Shaping a minibinder against a glutathione S-transferase domain protein

The target is a glutathione S-transferase domain protein from Actinomycetota. Its sequence, which may be one domain of the whole protein, is: MTIYHIASRTDWTDALTTGAYHVSTRGRTVEQEGFIHASTAPQVAGVANAYYADAEDLVLLVIDPERLTAPLRYDAVPGADEPFPHIYGPLNADAVTGTAELRRDADGRYVFEG

The binder is an 88-residue minibinder that starts as: MLSDEELAEKVVEEVAEEYGIEDEEVKEAVAYMFAYQLRSGMLPESLEDARERLSGTRNPIFKFAKTEEGVEFYLRAGEELRKRWEER

Predicted complex (target, then binder):
Amino acid sequence: MTIYHIASRTDWTDALTTGAYHVSTRGRTVEQEGFIHASTAPQVAGVANAYYADAEDLVLLVIDPERLTAPLRYDAVPGADEPFPHIYGPLNADAVTGTAELRRDADGRYVFEG
Amino acid sequence: MLSDEELAEKVVEEVAEEYGIEDEEVKEAVAYMFAYQLRSGMLPESLEDARERLSGTRNPIFKFAKTEEGVEFYLRAGEELRKRWEER
């Protein structure tokens, strides 16, 4: 099942150079957090609006979990209907099969159709 | 020889028992996190380091760590894992 990560374009561009992406969420590395936060398609908009509402220049990384070199777990999160995918290590760049744009609607909220 | 994940699971289970942490999903997630931190050289090194990491985290396994006991658990489990890994 495809999973997604909301990244700054700068961080993703850097990861293409090194081969590995180390940002878990805004302001925290995978080394600090212990895993990289990711989302299923239905979870993307909620995460974008909760934690990235004031952010600019974002890109949505499209991830094939079968290409991940780090362990993937689906962890329960309080207040969430479904568990969230967490990548327990750096995201190898060759697991990212593409990127997508996060768009805002007329009210300025992020939307994502999958 | 135990893998990093297997060693972390064992250490986390033992230390969690001392701190009364029983949630299996929390223990397994902590073990995976510690296996990565072990490999990357980023296991916590002091109470201040542990506290700093926990103050800013959105990692759900750290909900128990909003207390001083949770901070101590995080440090103690990391210290024990480092010790056993070095003794392997």
């Amino acid at each position: 099942m495809t999973i997604y990560h909301i990244a700054s374009r700068t961080d993703w561009t850097d990861a293409l150079t090194t081969g590995a992406y180390h940002v878990s969420t805004r302001g925290r590395t995978v080394e600090q957090e212990g895993f990289i936060h990711a989302s299923t398609a239905p979870q993307v908009a909620g995460v974008a609006n909760a934690y990235y509402a004031d952010a600019e220049d974002l890109v949505l990384l499209v991830i094939d979990p079968e290409r991940l070199t780090a362990p993937l777990r689906y962890d329960a999160v309080p207040g969430a209907d479904e568990p969230f995918p967490h990548i327990y290590g750096p995201l190898n760049a060759d697991a990212v099969t593409g990127t997508a744009e996060l768009r805002r609607d007329a009210d300025g909220r992020y939307v994502f159709e999958g | 020889m135990l893998s990093d994940e297997e060693l972390a699971e064992k250490v986390v289970e033992e230390v969690a028992e001392e701190y009364g942490i029983e949630d299996e999903e929390v223990k397994e997630a902590v073990a995976y996190m510690f296996a990565y931190q072990l490999r990357s050289g980023m296991l916590p090194e002091s109470l201040e380091d542990a506290r700093e990491r926990l103050s800013g985290t959105r990692n759900p396994i750290f909900k128990f760590a909003k207390t001083e006991e949770g901070v101590e658990f995080y440090l103690r489990a990391g210290e024990e894992l480092r010790k056993r890994w070095e003794e392997r």

The site on the target includes a short helical stretch from Val30 to Glu33, the loop residues Gly34, Phe35 and Tyr88, and a strand bearing Arg73 and Asp75. The binder meets this mixed aromatic and charged surface with its second helix, part of its third, and adjoining loops. All structures and effects described here are computed predictions, not measurements. Each variant is made from the baseline, the best design so far, and compared with it.

The first variant combines M33F and R39M, and predicted binding is reduced. In the binder's second helix, Met33 rests against target Gly34 and Tyr88, while Arg39 only grazes that tyrosine. The variant cannot be placed reliably on the target. A rigid ring may fit less well than flexible methionine, but the two swaps cannot be judged separately.

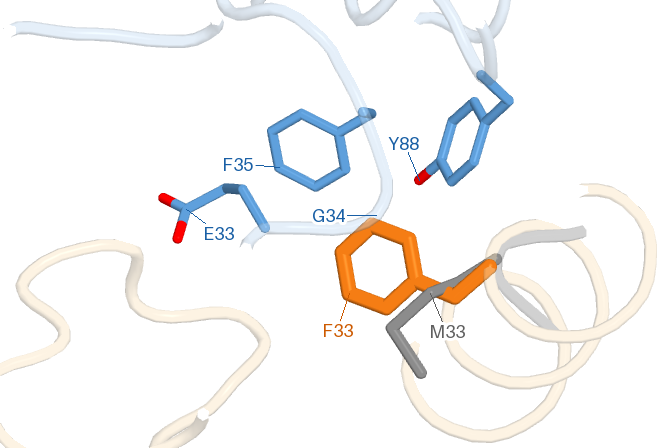
M33F is overlaid on the baseline pose near target Gly34 and Tyr88, with the old side chain gray, the new one orange and target residues blue. Dashes in these pictures mark polar contacts in a single prediction; the text follows the consensus of the predictions, so the two can differ.

With R53Q, in the third helix, predicted binding is reduced. Binder Arg53 hydrogen bonds through its backbone to target Arg28, and the variant's position is uncertain. Glutamine has the same backbone, so this contact does not explain the loss.

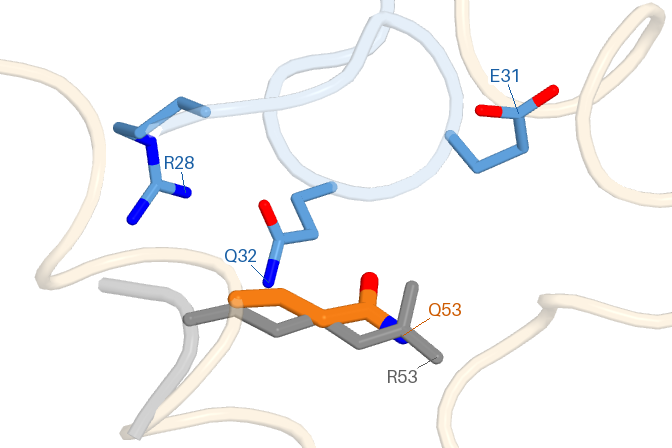
R53Q is overlaid on the baseline pose beside target Arg28, Glu31 and Gln32.

Pairing Y36A with Q37L reduces predicted binding. Binder Tyr36 lies against target Val30, Glu31, Gly89 and Pro90 and hydrogen bonds to Glu31, whose backbone also bonds to binder Gln37. No dependable complex is modelled for the variant. Losing the ring or either polar group could be responsible.

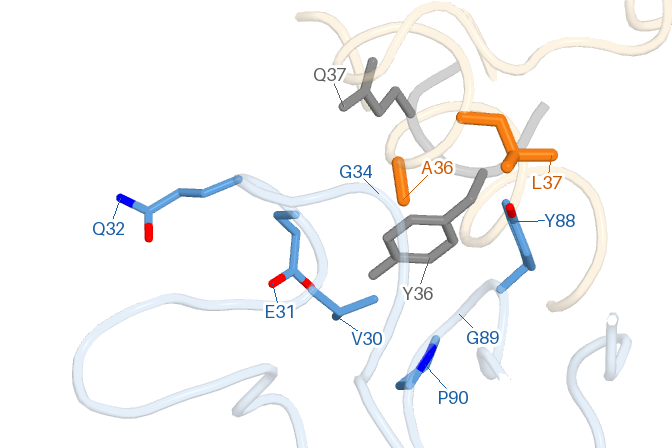
Y36A and Q37L are shown with target Val30, Glu31, Gly89 and Pro90.

The charge reversal R39E reduces predicted binding. Binder Arg39 only brushes target Tyr88, and the variant has no clear placement. Extra negative charge may be unwelcome at a site with several acidic residues, although the contacts do not establish this.

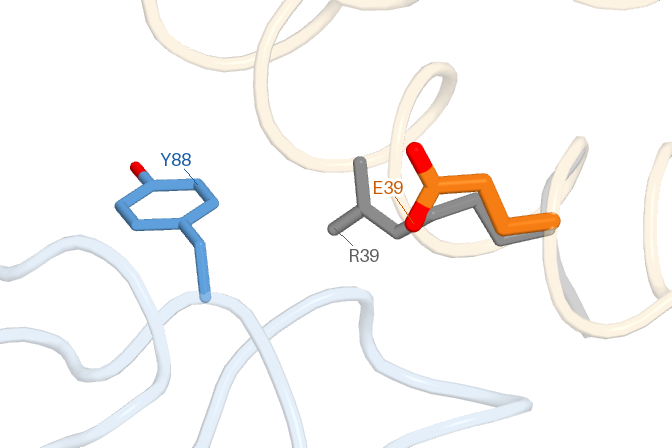
R39E is overlaid on the baseline pose next to target Tyr88.

Predicted binding is reduced by Y32H. Binder Tyr32 nestles against target Pro71, Arg73 and Tyr88, whereas the histidine variant does not dock convincingly. Its smaller, more polar ring probably covers this patch less well.

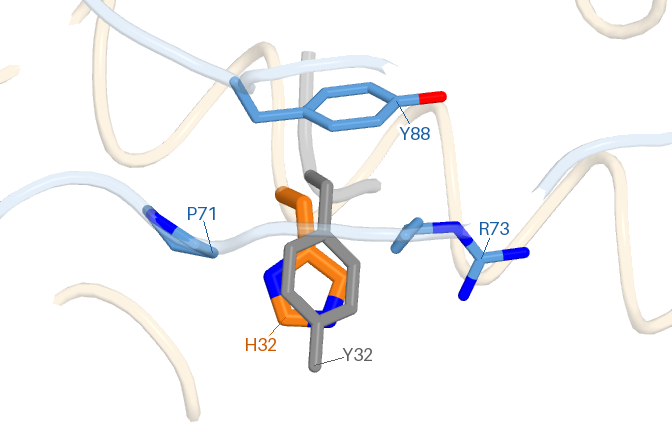
Y32H is shown among target Pro71, Arg73 and Tyr88.

With A29S, predicted binding is improved. Ala29, in the binder's second helix, makes only glancing contact with target Arg73, Asp75 and Tyr88. Serine sits against Tyr88 and hydrogen bonds to it, suggesting that a hydroxyl suits this polar spot while adding little bulk. The variant becomes the baseline.

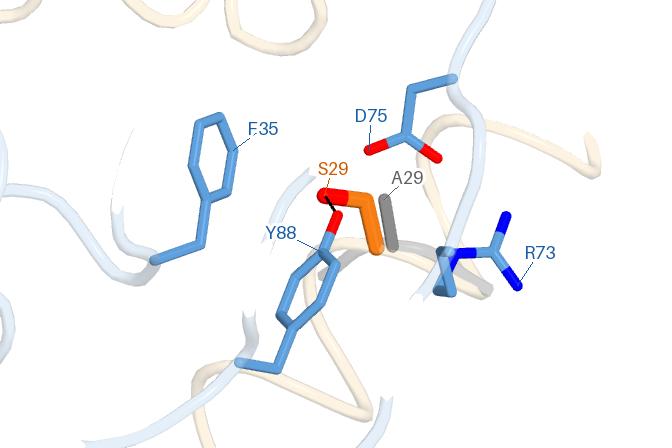
A29S is shown with target Phe35, Arg73, Asp75 and Tyr88.

The swap Y36T greatly reduces predicted binding and leaves the binder's placement in doubt. Threonine keeps a hydroxyl, but its short, branched side chain probably cannot span target Val30, Glu31, Gly89 and Pro90 as tyrosine does, or reach Glu31 for the same hydrogen bond.

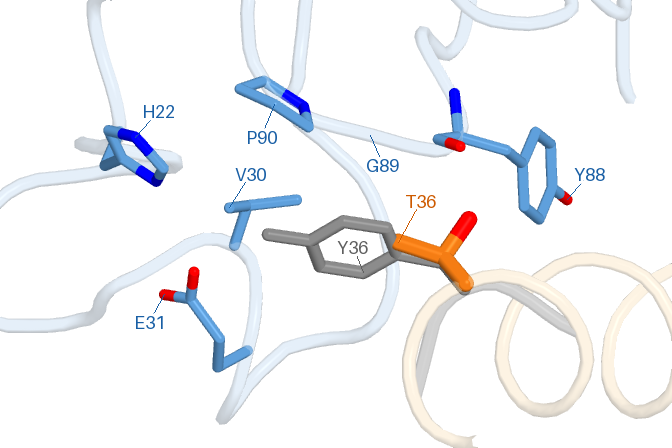
Y36T is overlaid on the baseline pose near target Val30, Glu31, Gly89 and Pro90.

When S40K is made in the second helix, predicted binding is sharply reduced. Binder Ser40 has no consistent partner on the target, and the variant yields no trustworthy arrangement. A long lysine might crowd the interface edge, but the contacts offer no explanation.

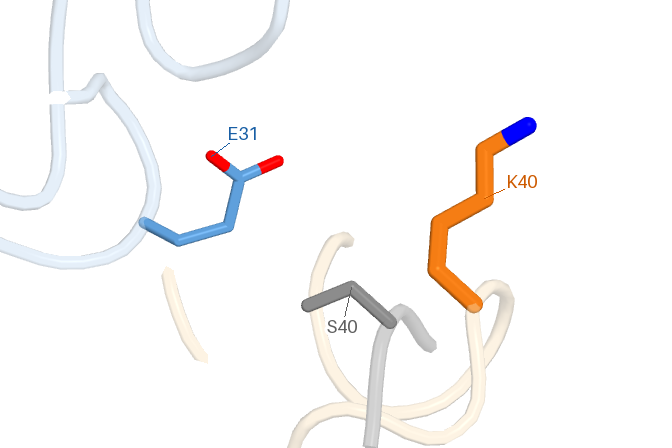
S40K is shown beside target Glu31.

For P60G, predicted binding is greatly reduced. Pro60, in a binder loop, lies against target Phe35 and His86 in the starting design and against Val77 in the present baseline. The glycine variant has no well-defined pose, perhaps because it gives up both a side chain and a restraint on the loop.

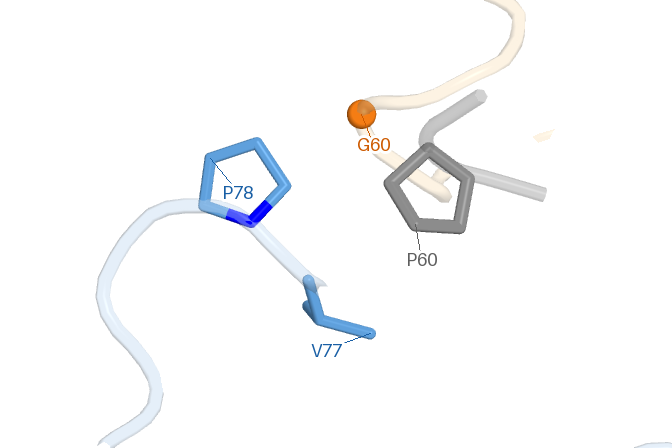
P60G is overlaid on the baseline pose by target Val77 and Pro78.

Introducing S29F strongly reduces predicted binding. The hydroxyl that bonds to target Tyr88 is gone, and the binder can no longer be positioned with confidence. A phenyl ring is probably too large for a space that accepts alanine and serine.

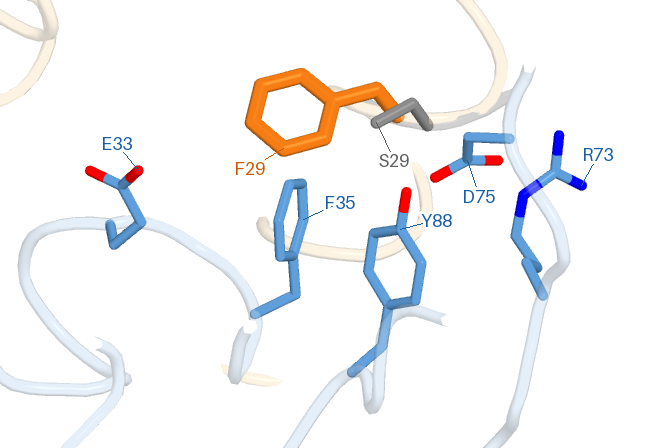
S29F is overlaid on the baseline pose among target Phe35, Arg73, Asp75 and Tyr88.

The swap M42S, in the loop after the second helix, improves predicted binding. Both methionine and serine lie against target Glu31, so the contacts do not show why. A small polar group may be a better neighbour for the carboxylate. Ser42 joins Ser29 in the baseline.

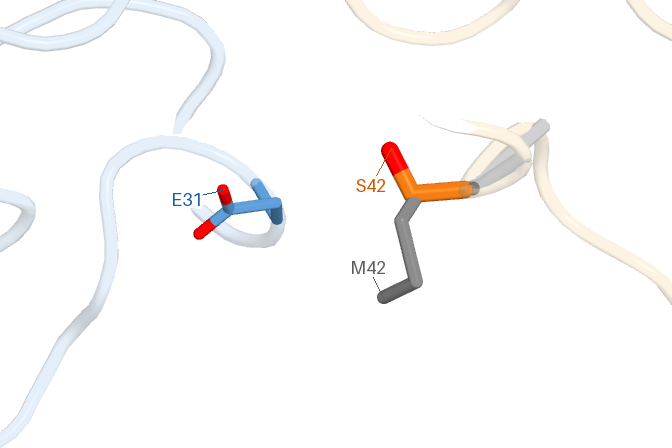
M42S is shown next to target Glu31.

Together, E28Q and Y36E greatly reduce predicted binding, and no reliable pose emerges. The first removes the charge behind binder Glu28's salt bridge to target Arg73. The second replaces the binder's Tyr36 ring with an acid near target Glu31, inviting repulsion. Either could contribute, though Y36T shows that replacing this tyrosine alone can be very costly.

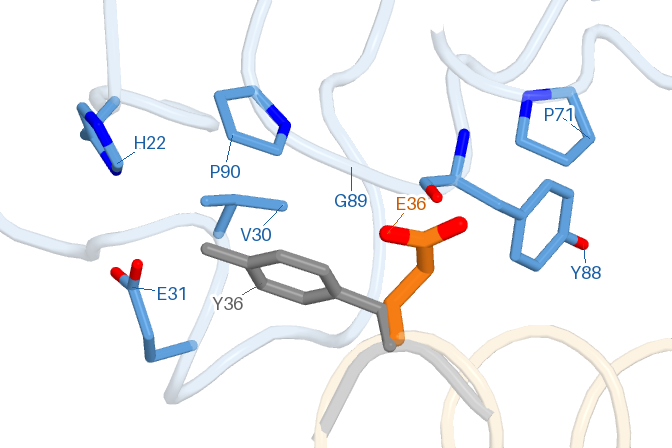
Y36E is overlaid on the baseline pose near target Val30, Glu31, Gly89 and Pro90.

With S40T, predicted binding is greatly reduced. Binder Ser40 now just reaches target Glu31, and the variant's docking is uncertain. So faint a contact does not account for the effect. Since lysine also fares badly, the position may have little room for anything larger than serine.

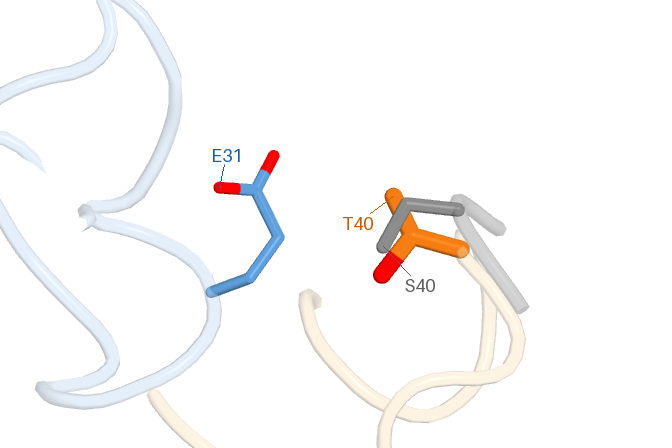
S40T is shown beside target Glu31.

Predicted binding is reduced in the E28Y variant. Tyrosine still leans on target Arg73, as binder Glu28 does, but cannot form the salt bridge. This suggests that the negative charge contributes something that packing alone does not replace.

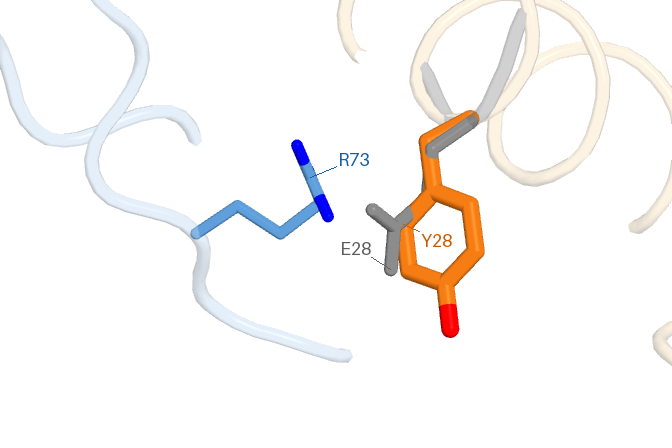
E28Y is shown with target Arg73.

Combining the loop swaps P60N and K63G improves predicted binding. Where binder Pro60 rests on target Val77, Asn60 only skims Pro78, and position 63 has no persistent target contact before or after. Nearby, binder Arg58 gains packing against target His37 and loses its backbone hydrogen bond to Glu33, while binder Asn59 loses its packing against target Phe35. The loop appears to settle differently, but neither swap can be credited alone. Both enter the baseline.

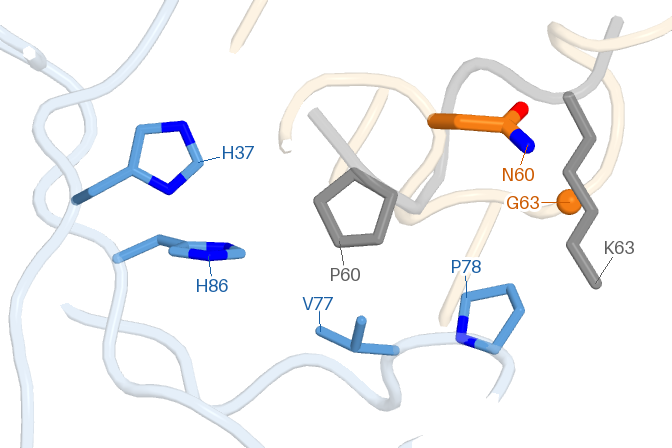
P60N and K63G are shown with target His37, Val77, Pro78 and His86.

In the S42D variant, predicted binding is sharply reduced. Binder Ser42 at this stage both touches target Glu31 and hydrogen bonds to its backbone. Aspartate keeps the touch but loses the bond, and it probably suffers from placing a negative charge beside a glutamate.

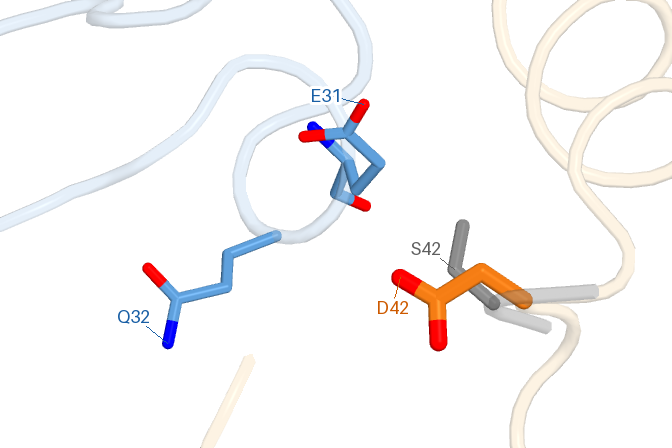
S42D is shown near target Glu31 and Gln32.

Making T57E improves predicted binding. Binder Thr57, a loop residue that initially hydrogen bonds to target Glu33, by now only grazes target Tyr51, and glutamate does the same. The new hydrogen bonds are elsewhere, from binder Arg53 to the backbone of target Glu31 and from binder Arg58 to target Thr25. The benefit may therefore be indirect, through the positioning of these arginines. Glu57 is carried forward.

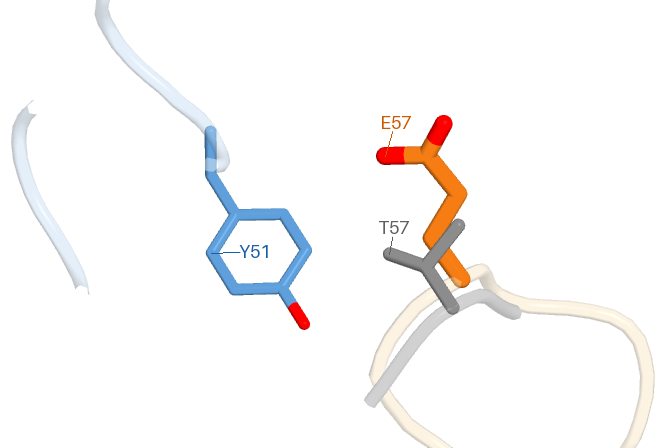
T57E is shown next to target Tyr51.

When R39E is paired with E57W, predicted binding is greatly reduced. Binder Trp57 lies against target Tyr51, while position 39 loses its light touch on target Tyr88. Binder Met33 gains contact with target Phe35, but binder Glu28 stops packing against target Arg73. Binder Ser29, which in the current baseline hydrogen bonds to target Arg73 and Asp75, trades those partners for Tyr88. The added packing apparently fails to offset the losses. R39E is unfavorable alone in an earlier variant, so the tryptophan's share is unclear.

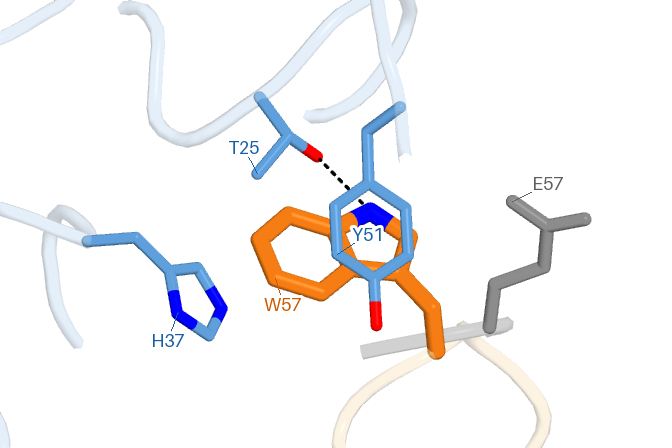
E57W is shown with target Thr25, His37 and Tyr51.

With R53H, predicted binding is reduced. Histidine keeps the backbone hydrogen bond to target Arg28 and rests against Gln32, but loses arginine's bond to the Glu31 backbone. Binder Glu52 and Ser55 gain hydrogen bonds to target Gln32 and Arg28, respectively. Meanwhile, binder Ser29 again trades target Arg73 and Asp75 for Tyr88, and binder Glu28 loses its packing against that arginine. Taken with R53Q, this suggests that arginine's reach or charge matters at position 53.

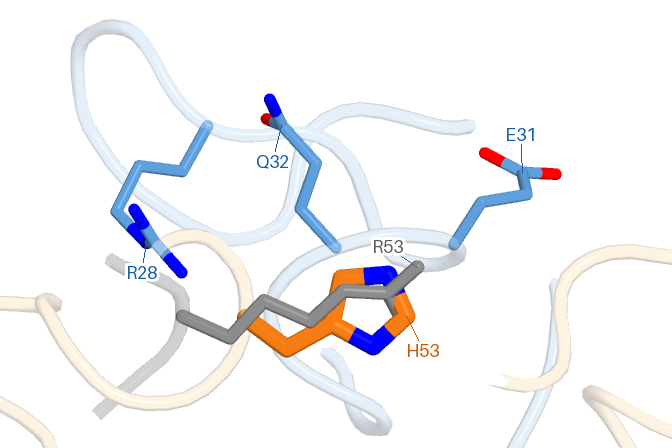
R53H is shown beside target Arg28, Glu31 and Gln32.

The best design carries A29S, M42S, T57E, P60N and K63G. Its predicted binding is greatly improved over the start, and its interface is modelled with confidence. Its sequence is: MLSDEELAEKVVEEVAEEYGIEDEEVKESVAYMFAYQLRSGSLPESLEDARERLSGERNNIFGFAKTEEGVEFYLRAGEELRKRWEER

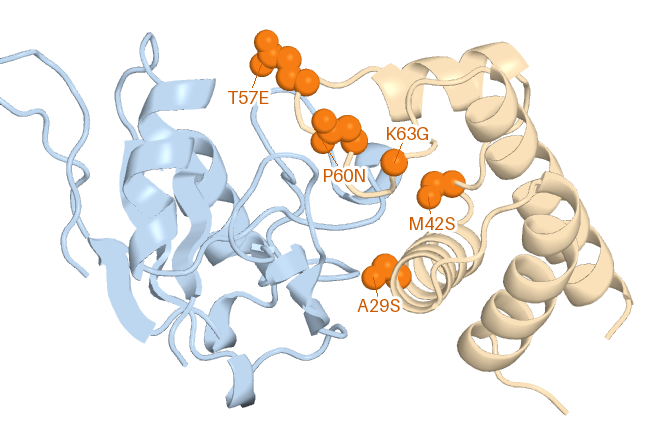
The final complex is shown with the target pale blue, the binder pale orange and the side chains that differ from the start as orange spheres.

The predictions favor a binder whose second helix carries the core of the interface. Tyrosine at binder position 32 covers target Pro71, Arg73 and Tyr88, and tyrosine at 36 spans target Val30, Glu31, Gly89 and Pro90. Binder Met33 and Gln37 fill in around target Gly34, although neither is tested alone. An acid at binder position 28 pairs with target Arg73, as binder Glu25 also does in the final model. A small hydroxyl side chain at 29 suits the polar groups of target Arg73, Asp75 and Tyr88.

Around this core, the predictions favor serine at binder positions 40 and 42, near target Glu31, and arginine at 53 to reach that residue's backbone. In the following loop they favor Glu57 and the Asn60 and Gly63 pair, which make little direct contact and may act through their neighbours. There, binder Arg58 meets target Thr25, His37 and Tyr51, binder Ile61 lies against target Phe35, Asp75, Val77 and His86, and binder Phe62 also covers Phe35.

The changes to avoid in the binder, by the same predictions, are smaller residues in place of either core tyrosine, bulk at 29 or 40, an acid at 39 or 42, glycine at 60, and loss of the charged side chain at 28 or 53.